Mutating a nanobody against an HxlR family regulator

Our target was a DNA-binding HxlR family transcriptional regulator from Actinoplanes campanulatus.

The target sequence: MATDILRRVGEKWSVLLLAVLQHGPRSFNQLDRTVEGLSRRILTRTLRALEGDGLISRRPAGDRMEYALTDLGRSLLPLIVAIGEWAFEHAPQIEAARQRGGVR

The starting nanobody, numbered sequentially along its chain: QVQLVESGGGLVQAGGSLRLSCAASGRTSSIPTVGWFRQAPGKEREFVAAISRAYDLKYYADSVKGRFTISRDNAKNTVYLQMNSLKPEDTAVYYCAAQSRASLDFIDESLYNYWGQGTQVTVSS

Co-folded model of the target and the binder:
């Protein structure tokens, strides 16, 4: 259970979709147009996973469906940002360690 | 502190292409996100595109998606905006900007701490 949520914070497409939805609800086609390099099939799969975890909700908006952050999803964003900041700040140390470990 | 210098602007015919460059200097290790904004005469400045190192994310305004591509050359501390299929409505001063903290909110101008002076792009019909 908790392992599945931790996987979400490491998934590029999950992070991007949560980030996009912080600006308000979006239809499938709006998300498809916004996200570079994400196929419609992967978009569908990712949205289903996020909805299944309760991080986003799907609701009718006229004759189409919209996706929106839930309160739970919105509460996760600051943590995703913090992990990203940590990774960015420590990238030189991580690269140095990888070069040492790669030689061994 | 960080300095940003845009280049690559100019006059181009509709349907043409330009590549803008944003060269960063100073403490560039402290800028996880670089974005492009543009301001047409008499209009509010608007978001165009952004690239973030934190999650290797790229984000585009709807009006440019599929025509513009943002990229980064880390060795040169330079971010590029490749602008294809240019339209007269793309005419604007283009500004490069950077966030000093990793953020997943790319469109909020108040989160960008460093700004270039701008480069003019003019698309003739």
């Amino acid at each position: 259970m908790a392992t599945d949520i931790l996987r979400r914070v490491g998934e590029k497409w999950s992070v991007l979709l949560l980030a996009v939805l912080q600006h308000g609800p979006r239809s499938f086609n709006q998300l498809d147009r916004t996200v570079e390099g994400l196929s419609r099939r992967i978009l569908t799969r990712t949205l289903r996973a996020l909805e299944g975890d309760g991080l986003i909700s799907r609701r009718p908006a006229g004759d189409r469906m919209e996706y929106a952050l839930t309160d739970l999803g919105r509460s996760l964003l600051p943590l995703i940002v913090a992990i990203g900041e940590w990774a960015f700040e420590h990238a030189p140390q991580i690269e140095a360690a990888r070069q040492r470990g790669g030689v061994r | 502190q960080v300095q940003l210098v845009e280049s690559g602007g100019g006059l181009v015919q509709a349907g043409g292409s330009l590549r803008l460059s944003c060269a960063a200097s100073g403490r560039t290790s402290s800028i996880p996100t670089v974005g492009w904004f543009r301001q047409a005469p008499g209009k509010e400045r608007e978001f165009v595109a952004a690239i973030s190192r934190a999650y290797d994310l790229k984000y585009y305004a709807d009006s440019v998606k599929g025509r513009f591509t943002i990229s980064r050359d880390n060795a040169k501390n330079t971010v590029y905006l490749q602008m294809n299929s240019l339209k007269p409505e793309d005419t604007a001063v283009y500004y490069c900007a950077a966030q000093s903290r990793a953020s997943l909110d790319f469109i909020d101008e108040s989160l960008y701490n460093y700004w270039g002076q701008g480069t003019q792009v003019t698309v003739s019909s």

All the structures and binding outcomes here were predicted by computer, and none was measured.

We began with I107->V, in the nanobody's CDR3, and by the score it was level with the starting design. I107 had rested against the target's H23, and valine, one carbon smaller, made no lasting contact. That contact seemed to be worth little, and the starting design remained the parent sequence, the best so far and the base for the next mutation.

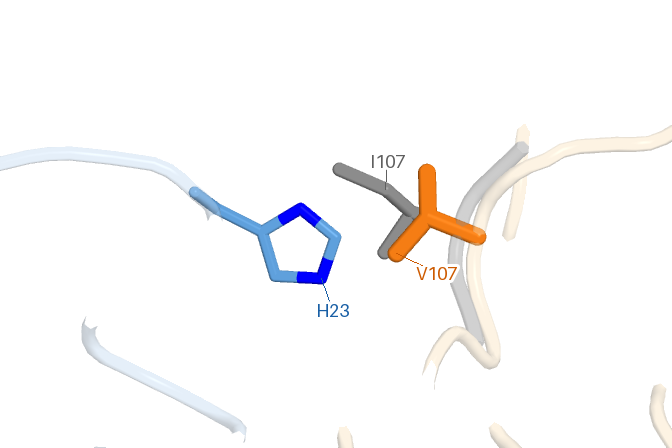
I107->V beside the target's H23, with the old side chain gray, the new one orange and the target's residues blue. Only one of the repeated predictions is pictured each time, with dashes for its possible hydrogen bonds; a bond that most other predictions lack is treated as absent in the text.

Step two, S29->V/D105->Q/F106->L, was far inferior by the score. In the parent sequence, S29 in CDR1 grazed the target's F88, while in CDR3 D105 hydrogen-bonded to the target's H23 and F106 brushed the same histidine. The variant could not be placed reliably on the target, so we had no new contacts to read and no way to divide the blame. All three mutations were dropped.

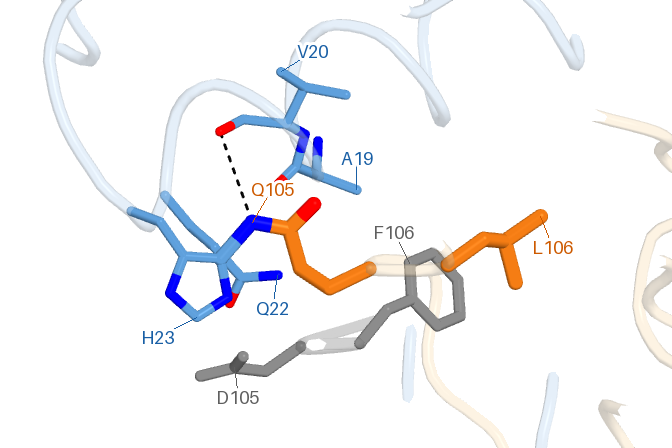
D105->Q/F106->L with the target's A19, V20, Q22 and H23.

Next came L57->F, in CDR2, which proved superior by the score. The leucine had lain against the target's K12 and L16. Phenylalanine kept L16, left K12 and reached V20 and V35, so the larger ring probably suited this hydrophobic patch better. Nearby, the binder's A54 gained contact with the target's F88, while Y55 lost its packing against the target's V15 and I80 and its hydrogen bond to the I80 backbone. This variant became the parent sequence.

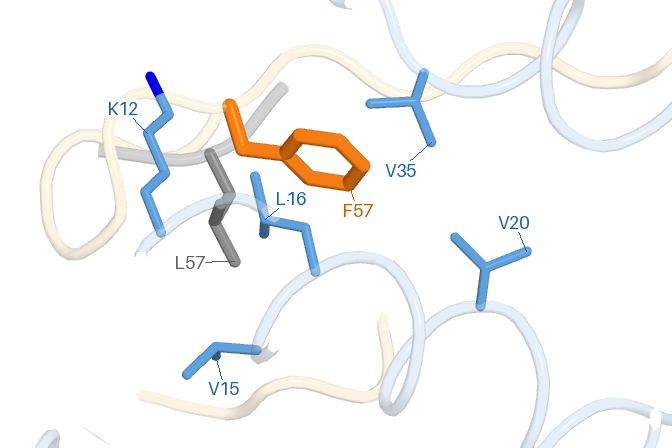
L57->F among the target's K12, V15, L16, V20 and V35.

In step four, S29->L was inferior by the score and was set aside. Serine had just reached the target's F88, whereas leucine found no stable partner, and the binder's F57 lost its contact with the target's V35. We may have added a greasy side chain with nowhere to bury it.

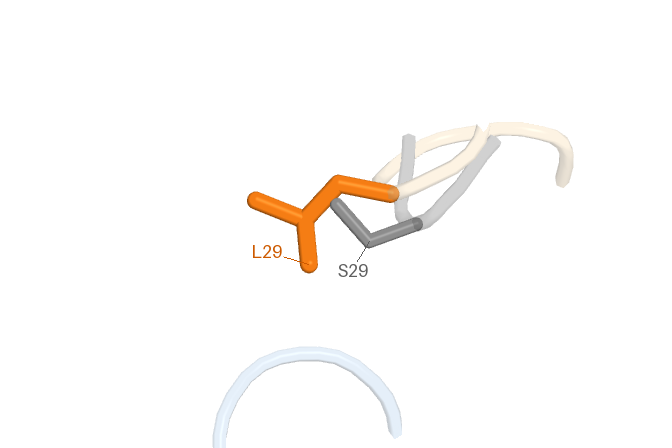
S29->L, with the old binder laid onto the new pose and no target residue near enough to draw.

Step five was I107->T, and the score rated it superior to the parent sequence. Both side chains sat against the target's H23, so the contacts did not explain the gain. A small polar residue may simply be more comfortable than isoleucine beside a histidine. T107 was carried forward along with F57.

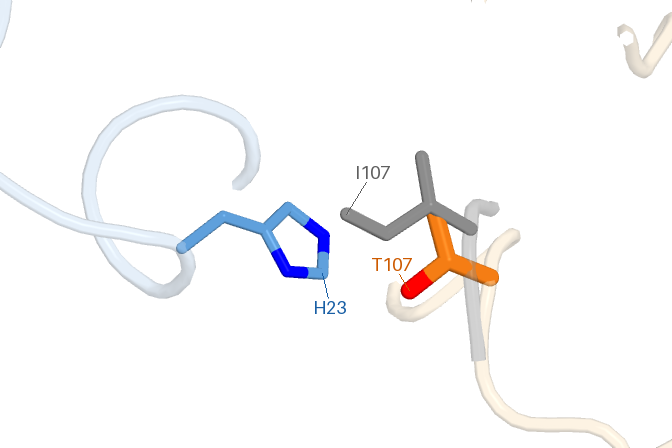
I107->T next to the target's H23.

With A102->E, in CDR3, the design came out far inferior by the score. Alanine had fitted against the target's E85 and F88, and glutamate kept only E85. That put two negative charges together, a likely source of the penalty. The binder also lost the contact of A54 with the target's F88, that of Y59 with H23, and the salt bridge from D56 to the target's K12. The alanine stayed.

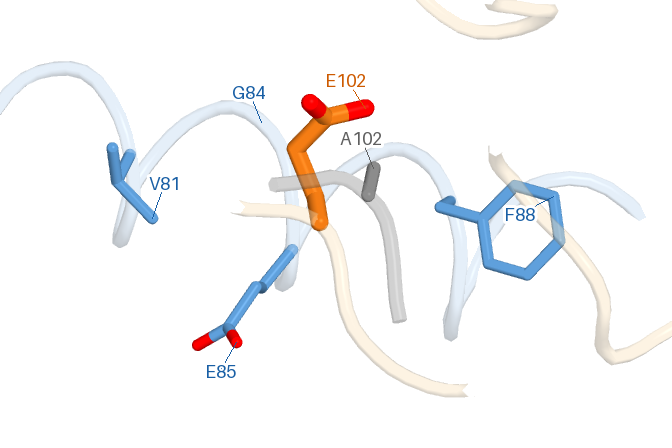
A102->E with the target's V81, G84, E85 and F88.

At the same position, A102->W was inferior by the score. The indole spread across the target's I80, V81, G84, E85 and F88, and the binder's Y55 gained packing against the target's K12 and backbone-mediated hydrogen bonds with V9 and K12. However, the binder's F57 came away from V20 and V35, and D56 lost its salt bridge to K12. Fitting the large ring into this parent sequence apparently cost CDR2 more than CDR3 gained, and the variant was not kept.

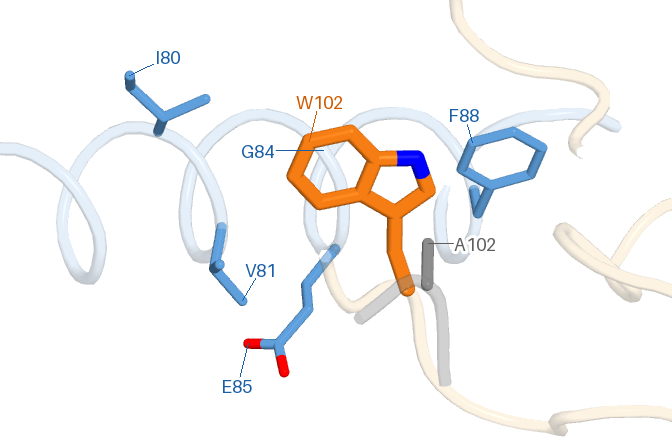
A102->W with the target's I80, V81, G84, E85 and F88.

Step eight combined S29->K/D105->S/F106->Y, and by the score the result was far inferior. The original residues made only glancing contacts at this stage: S29 with the target's F88, D105 with Q22 and H23, and F106 with H23. No dependable complex emerged for the variant, and it was discarded. Changing these three positions together had now gone badly twice, though neither step isolated a cause.

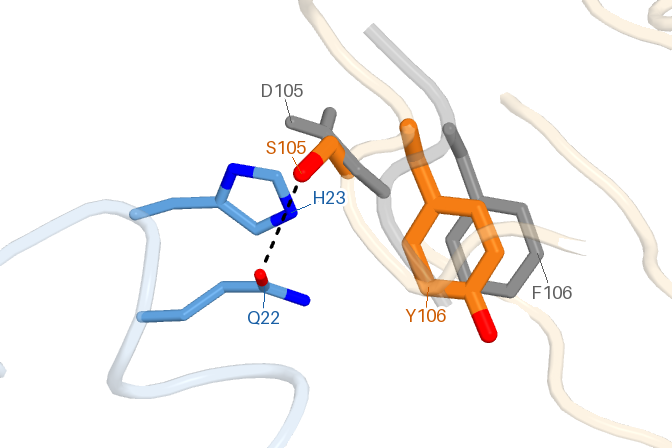
D105->S/F106->Y near the target's Q22 and H23.

Then came Y55->T, in CDR2, which was far inferior by the score. The tyrosine had lightly touched a broad stretch of the target, from K12, V15 and L16 to I80, V81, G84 and E85. With threonine, the binder's position on the target became uncertain. A large ring may bridge those two helical segments in a way that a short, branched side chain cannot, even when each contact looks slight. We kept the tyrosine.

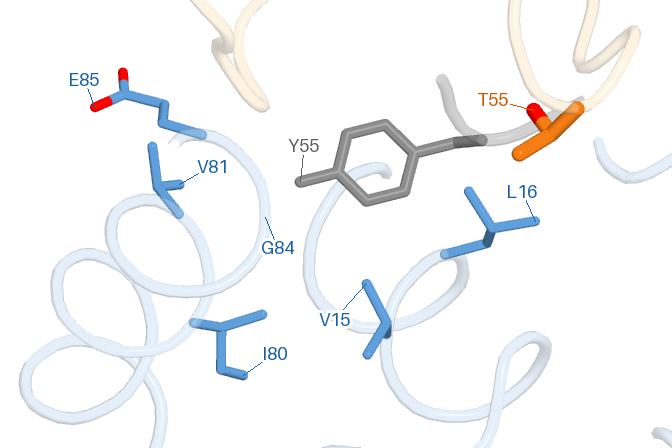
Y55->T, with the variant laid onto the earlier design's pose, among the target's V15, L16, I80, V81, G84 and E85.

Step ten, K58->R in CDR2, gave a design far inferior by the score. Lysine had skimmed the target's T34 and E36, and arginine formed a salt bridge with E36. The binder's Y55 regained the target's V15 and its hydrogen bond to the I80 backbone, and D56 gained a backbone hydrogen bond to K12. Against that, F57 lost the target's V20 and V35, and A102 lost F88. The new polar bonds seemingly did not repay the lost hydrophobic packing, and the parent sequence stood.

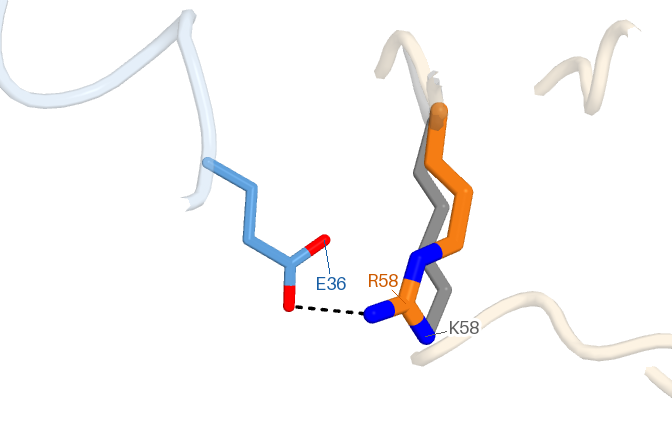
K58->R beside the target's E36.

For S52->F, also in CDR2, the outcome was far inferior by the score. Neither side chain held a lasting contact with the target, so the effect was presumably indirect, perhaps through the shape of the loop. The binder's Y55 gained the target's V15, and L104 gained a backbone hydrogen bond to H23. Meanwhile D56 lost its salt bridge to the target's K12, F57 left V35, and R101 no longer lay against E85. This variant was dropped too.

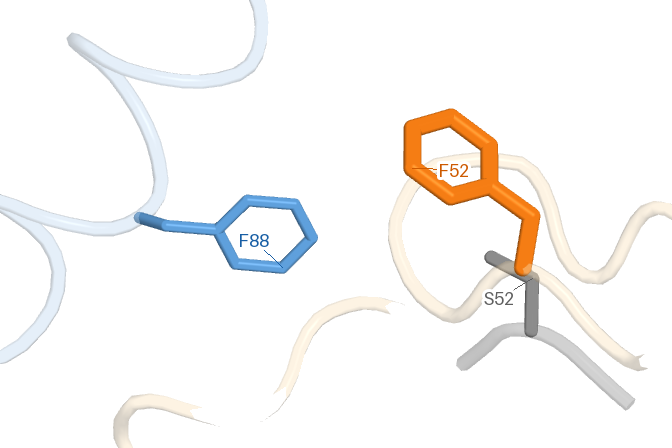
S52->F with the target's F88.

Step twelve brought together S52->F/K58->R/A102->W, and the combination was superior by the score. F52, like the serine before it, had no stable target contact. R58 turned a light touch into a salt bridge with the target's E36, and W102 covered the target's V81 and G84 as well as the E85 and F88 that alanine had reached. The binder's Y55 settled against the target's K12 and L16, while R53 and A54 lost their packing against F88 and D56 lost its salt bridge to K12.

Remember that each of these mutations had been inferior alone, on the very same parent sequence. Each had also pulled F57 off part of its hydrophobic patch, and together they did not. Perhaps the CDR2 changes let the binder seat W102 and F57 at once, although we could not credit any single mutation. All three entered the parent sequence.

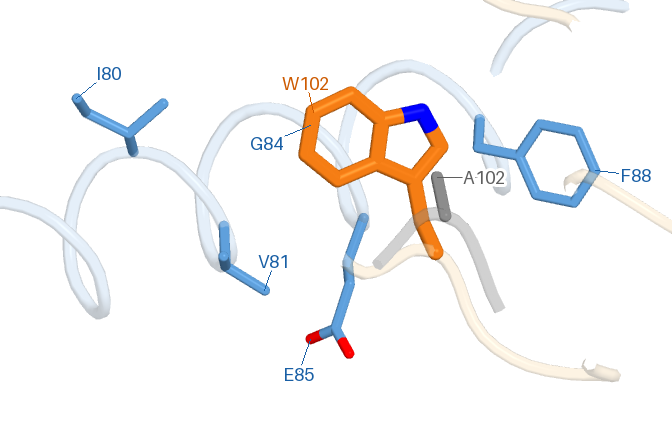
A102->W with the target's I80, V81, G84, E85 and F88.

The next mutation, D105->G, was inferior by the score and was not retained. Aspartate and glycine both lay at the fringe of the target's Q22 and H23, so the contacts offered no explanation. One possibility is that glycine at this position made CDR3 too flexible.

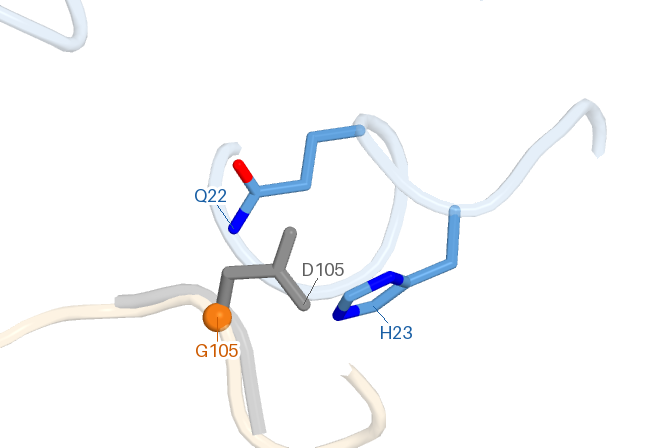
D105->G near the target's Q22 and H23.

Step fourteen, P32->A/V34->M/R53->I, turned out superior by the score. In CDR1, alanine rested against the target's F88 as proline had, and the binder's residue 34 had no persistent target contact as either valine or methionine. In CDR2, isoleucine gave up the faint contact that R53 had made with F88. No new contact accounted for the gain, which may have come from how the loops were supported. The three mutations were carried forward together, their separate contributions unknown.

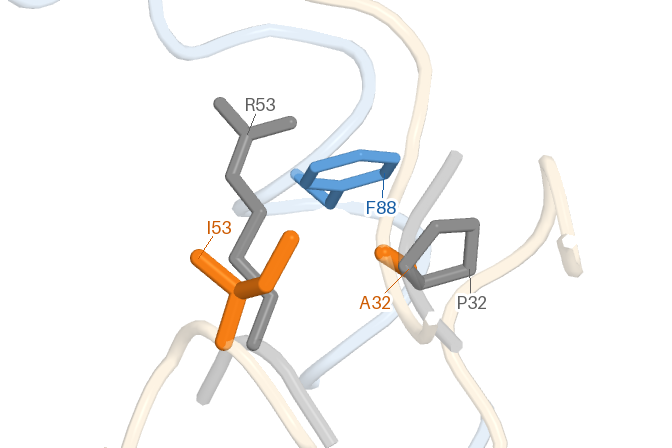
P32->A/R53->I with the target's F88.

On this parent sequence we saw S29->L again, and it was about equal by the score. Leucine, like serine, only brushed the target's F88. The penalty from step four did not recur, which suggested that it depended on the surrounding design, but there was no gain either, and S29 stayed.

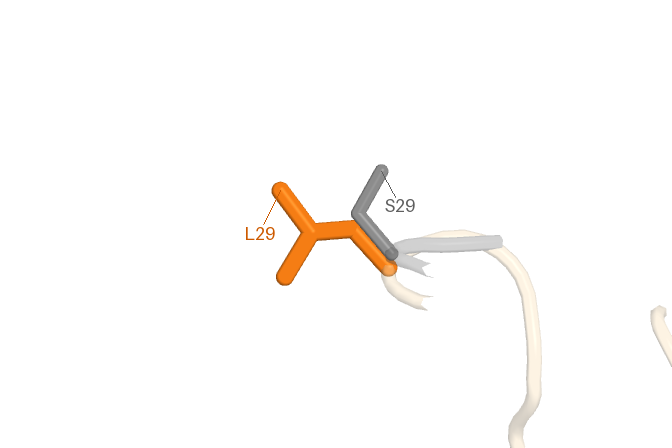
S29->L, with no target residue close enough to be drawn.

S100->G, in CDR3, left the score essentially unchanged. Both residues made only marginal contact with the target's F88, so the serine hydroxyl appeared to contribute little. The parent sequence remained as it was.

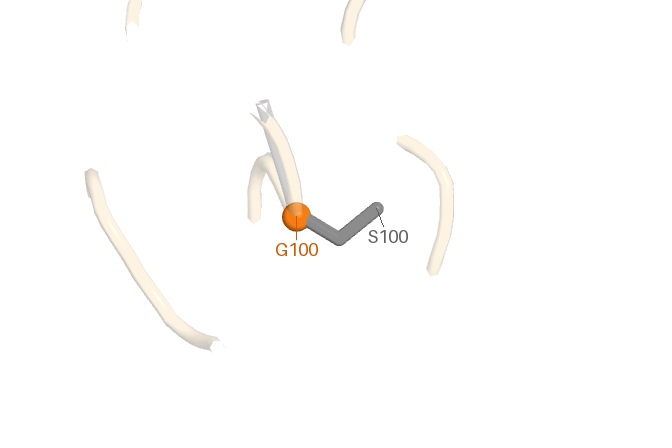
S100->G, with no target residue within drawing range.

In step seventeen, D105->Q was neither superior nor inferior by the score. Where aspartate had grazed the target's Q22 and H23, glutamine lay against H23 and hydrogen-bonded to it. The closer contact brought no predicted advantage, and D105 stayed. This mutation had been part of step two, and it now looked harmless alone, although in a different background.

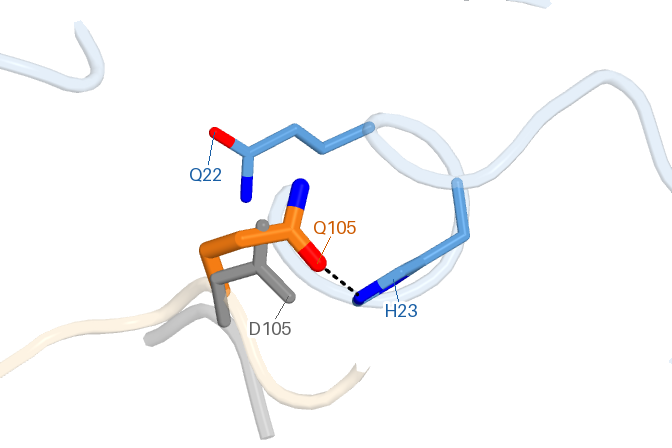
D105->Q beside the target's Q22 and H23.

R58->Q, in CDR2, was on a par with the parent sequence by the score. By now R58 only skimmed the target's T34 and E36, without the salt bridge of step twelve. Glutamine kept a light touch on T34, and the binder's Y55 gained a backbone hydrogen bond to the target's K12. The positive charge seemed dispensable, but the mutation was not adopted.

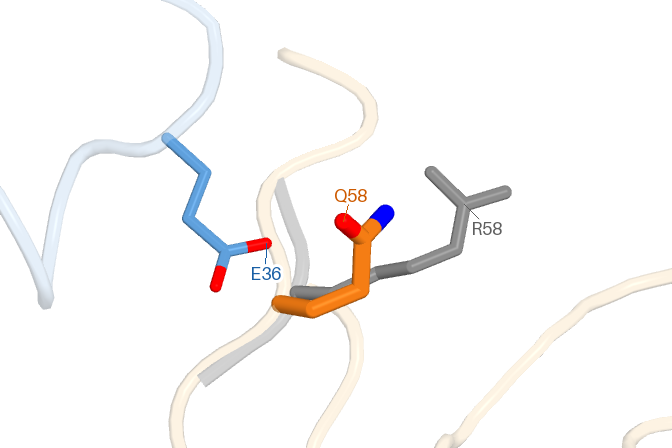
R58->Q with the target's E36.

At the same position, R58->A was comparable by the score. Alanine also grazed the target's T34 and gave up E36. Whatever arginine had contributed when it arrived, this design appeared to need neither its length nor its charge. With nothing gained, R58 remained.

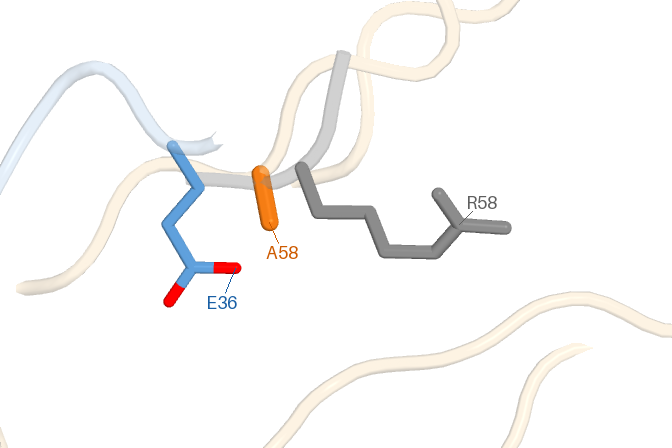
R58->A with the target's E36.

The best design overall was therefore the one from step fourteen, carrying P32->A/V34->M/S52->F/R53->I/L57->F/K58->R/A102->W/I107->T. It was far superior to the starting nanobody by the score, and its interface was predicted with confidence.

Its sequence: QVQLVESGGGLVQAGGSLRLSCAASGRTSSIATMGWFRQAPGKEREFVAAIFIAYDFRYYADSVKGRFTISRDNAKNTVYLQMNSLKPEDTAVYYCAAQSRWSLDFTDESLYNYWGQGTQVTVSS

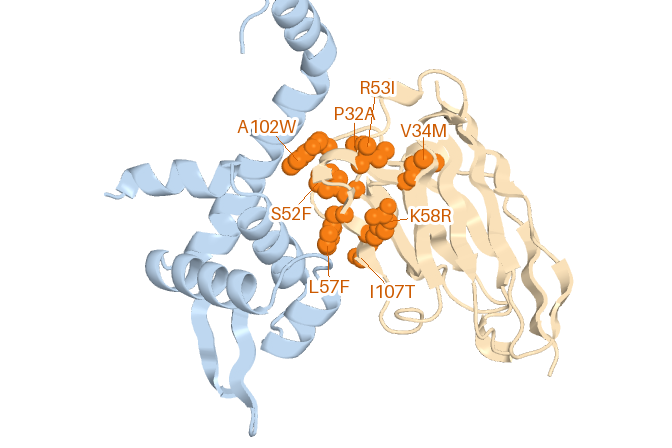
The whole final complex, with the target pale blue, the binder pale orange and the side chains that differ from the start as orange spheres.

So what did this target want from a binder? The predictions favored aromatic and hydrophobic side chains laid across its helices. From CDR2, Y55 covered the target's K12, V15 and L16, and F57 covered L16 and V35. Tyrosine did far better than threonine at 55, and phenylalanine did better than leucine at 57. From CDR3, W102 lay across the target's V81, G84, E85 and F88, though it was favored only when it arrived with F52 and R58. The binder's L104 met the target's V15, A19 and V81 and made a backbone hydrogen bond to Q22, and the small A32 in CDR1 rested against F88.

Around that core, the binder's R101 formed a salt bridge with the target's E85, Y59 leaned on T34, and the framework residue K65 hydrogen-bonded to the backbone of the target's R33. Like L104, these were never mutated, so their value was inferred from the modelled structure alone. Threonine was preferred at binder position 107, while positions 58 and 100 tolerated the substitutions tried in the best design.

The predictions disfavored an acidic residue at 102 facing the target's E85, a short side chain in place of Y55, glycine at 105, and the joint changes tried at 29, 105 and 106. Variants that drew F57 away from the target's V20 or V35 also fared poorly, even when they gained a salt bridge or a hydrogen bond. Above all, the predictions favored keeping the hydrophobic contacts of CDR2 and CDR3 in place at the same time, which here involved combining mutations that had each lost alone.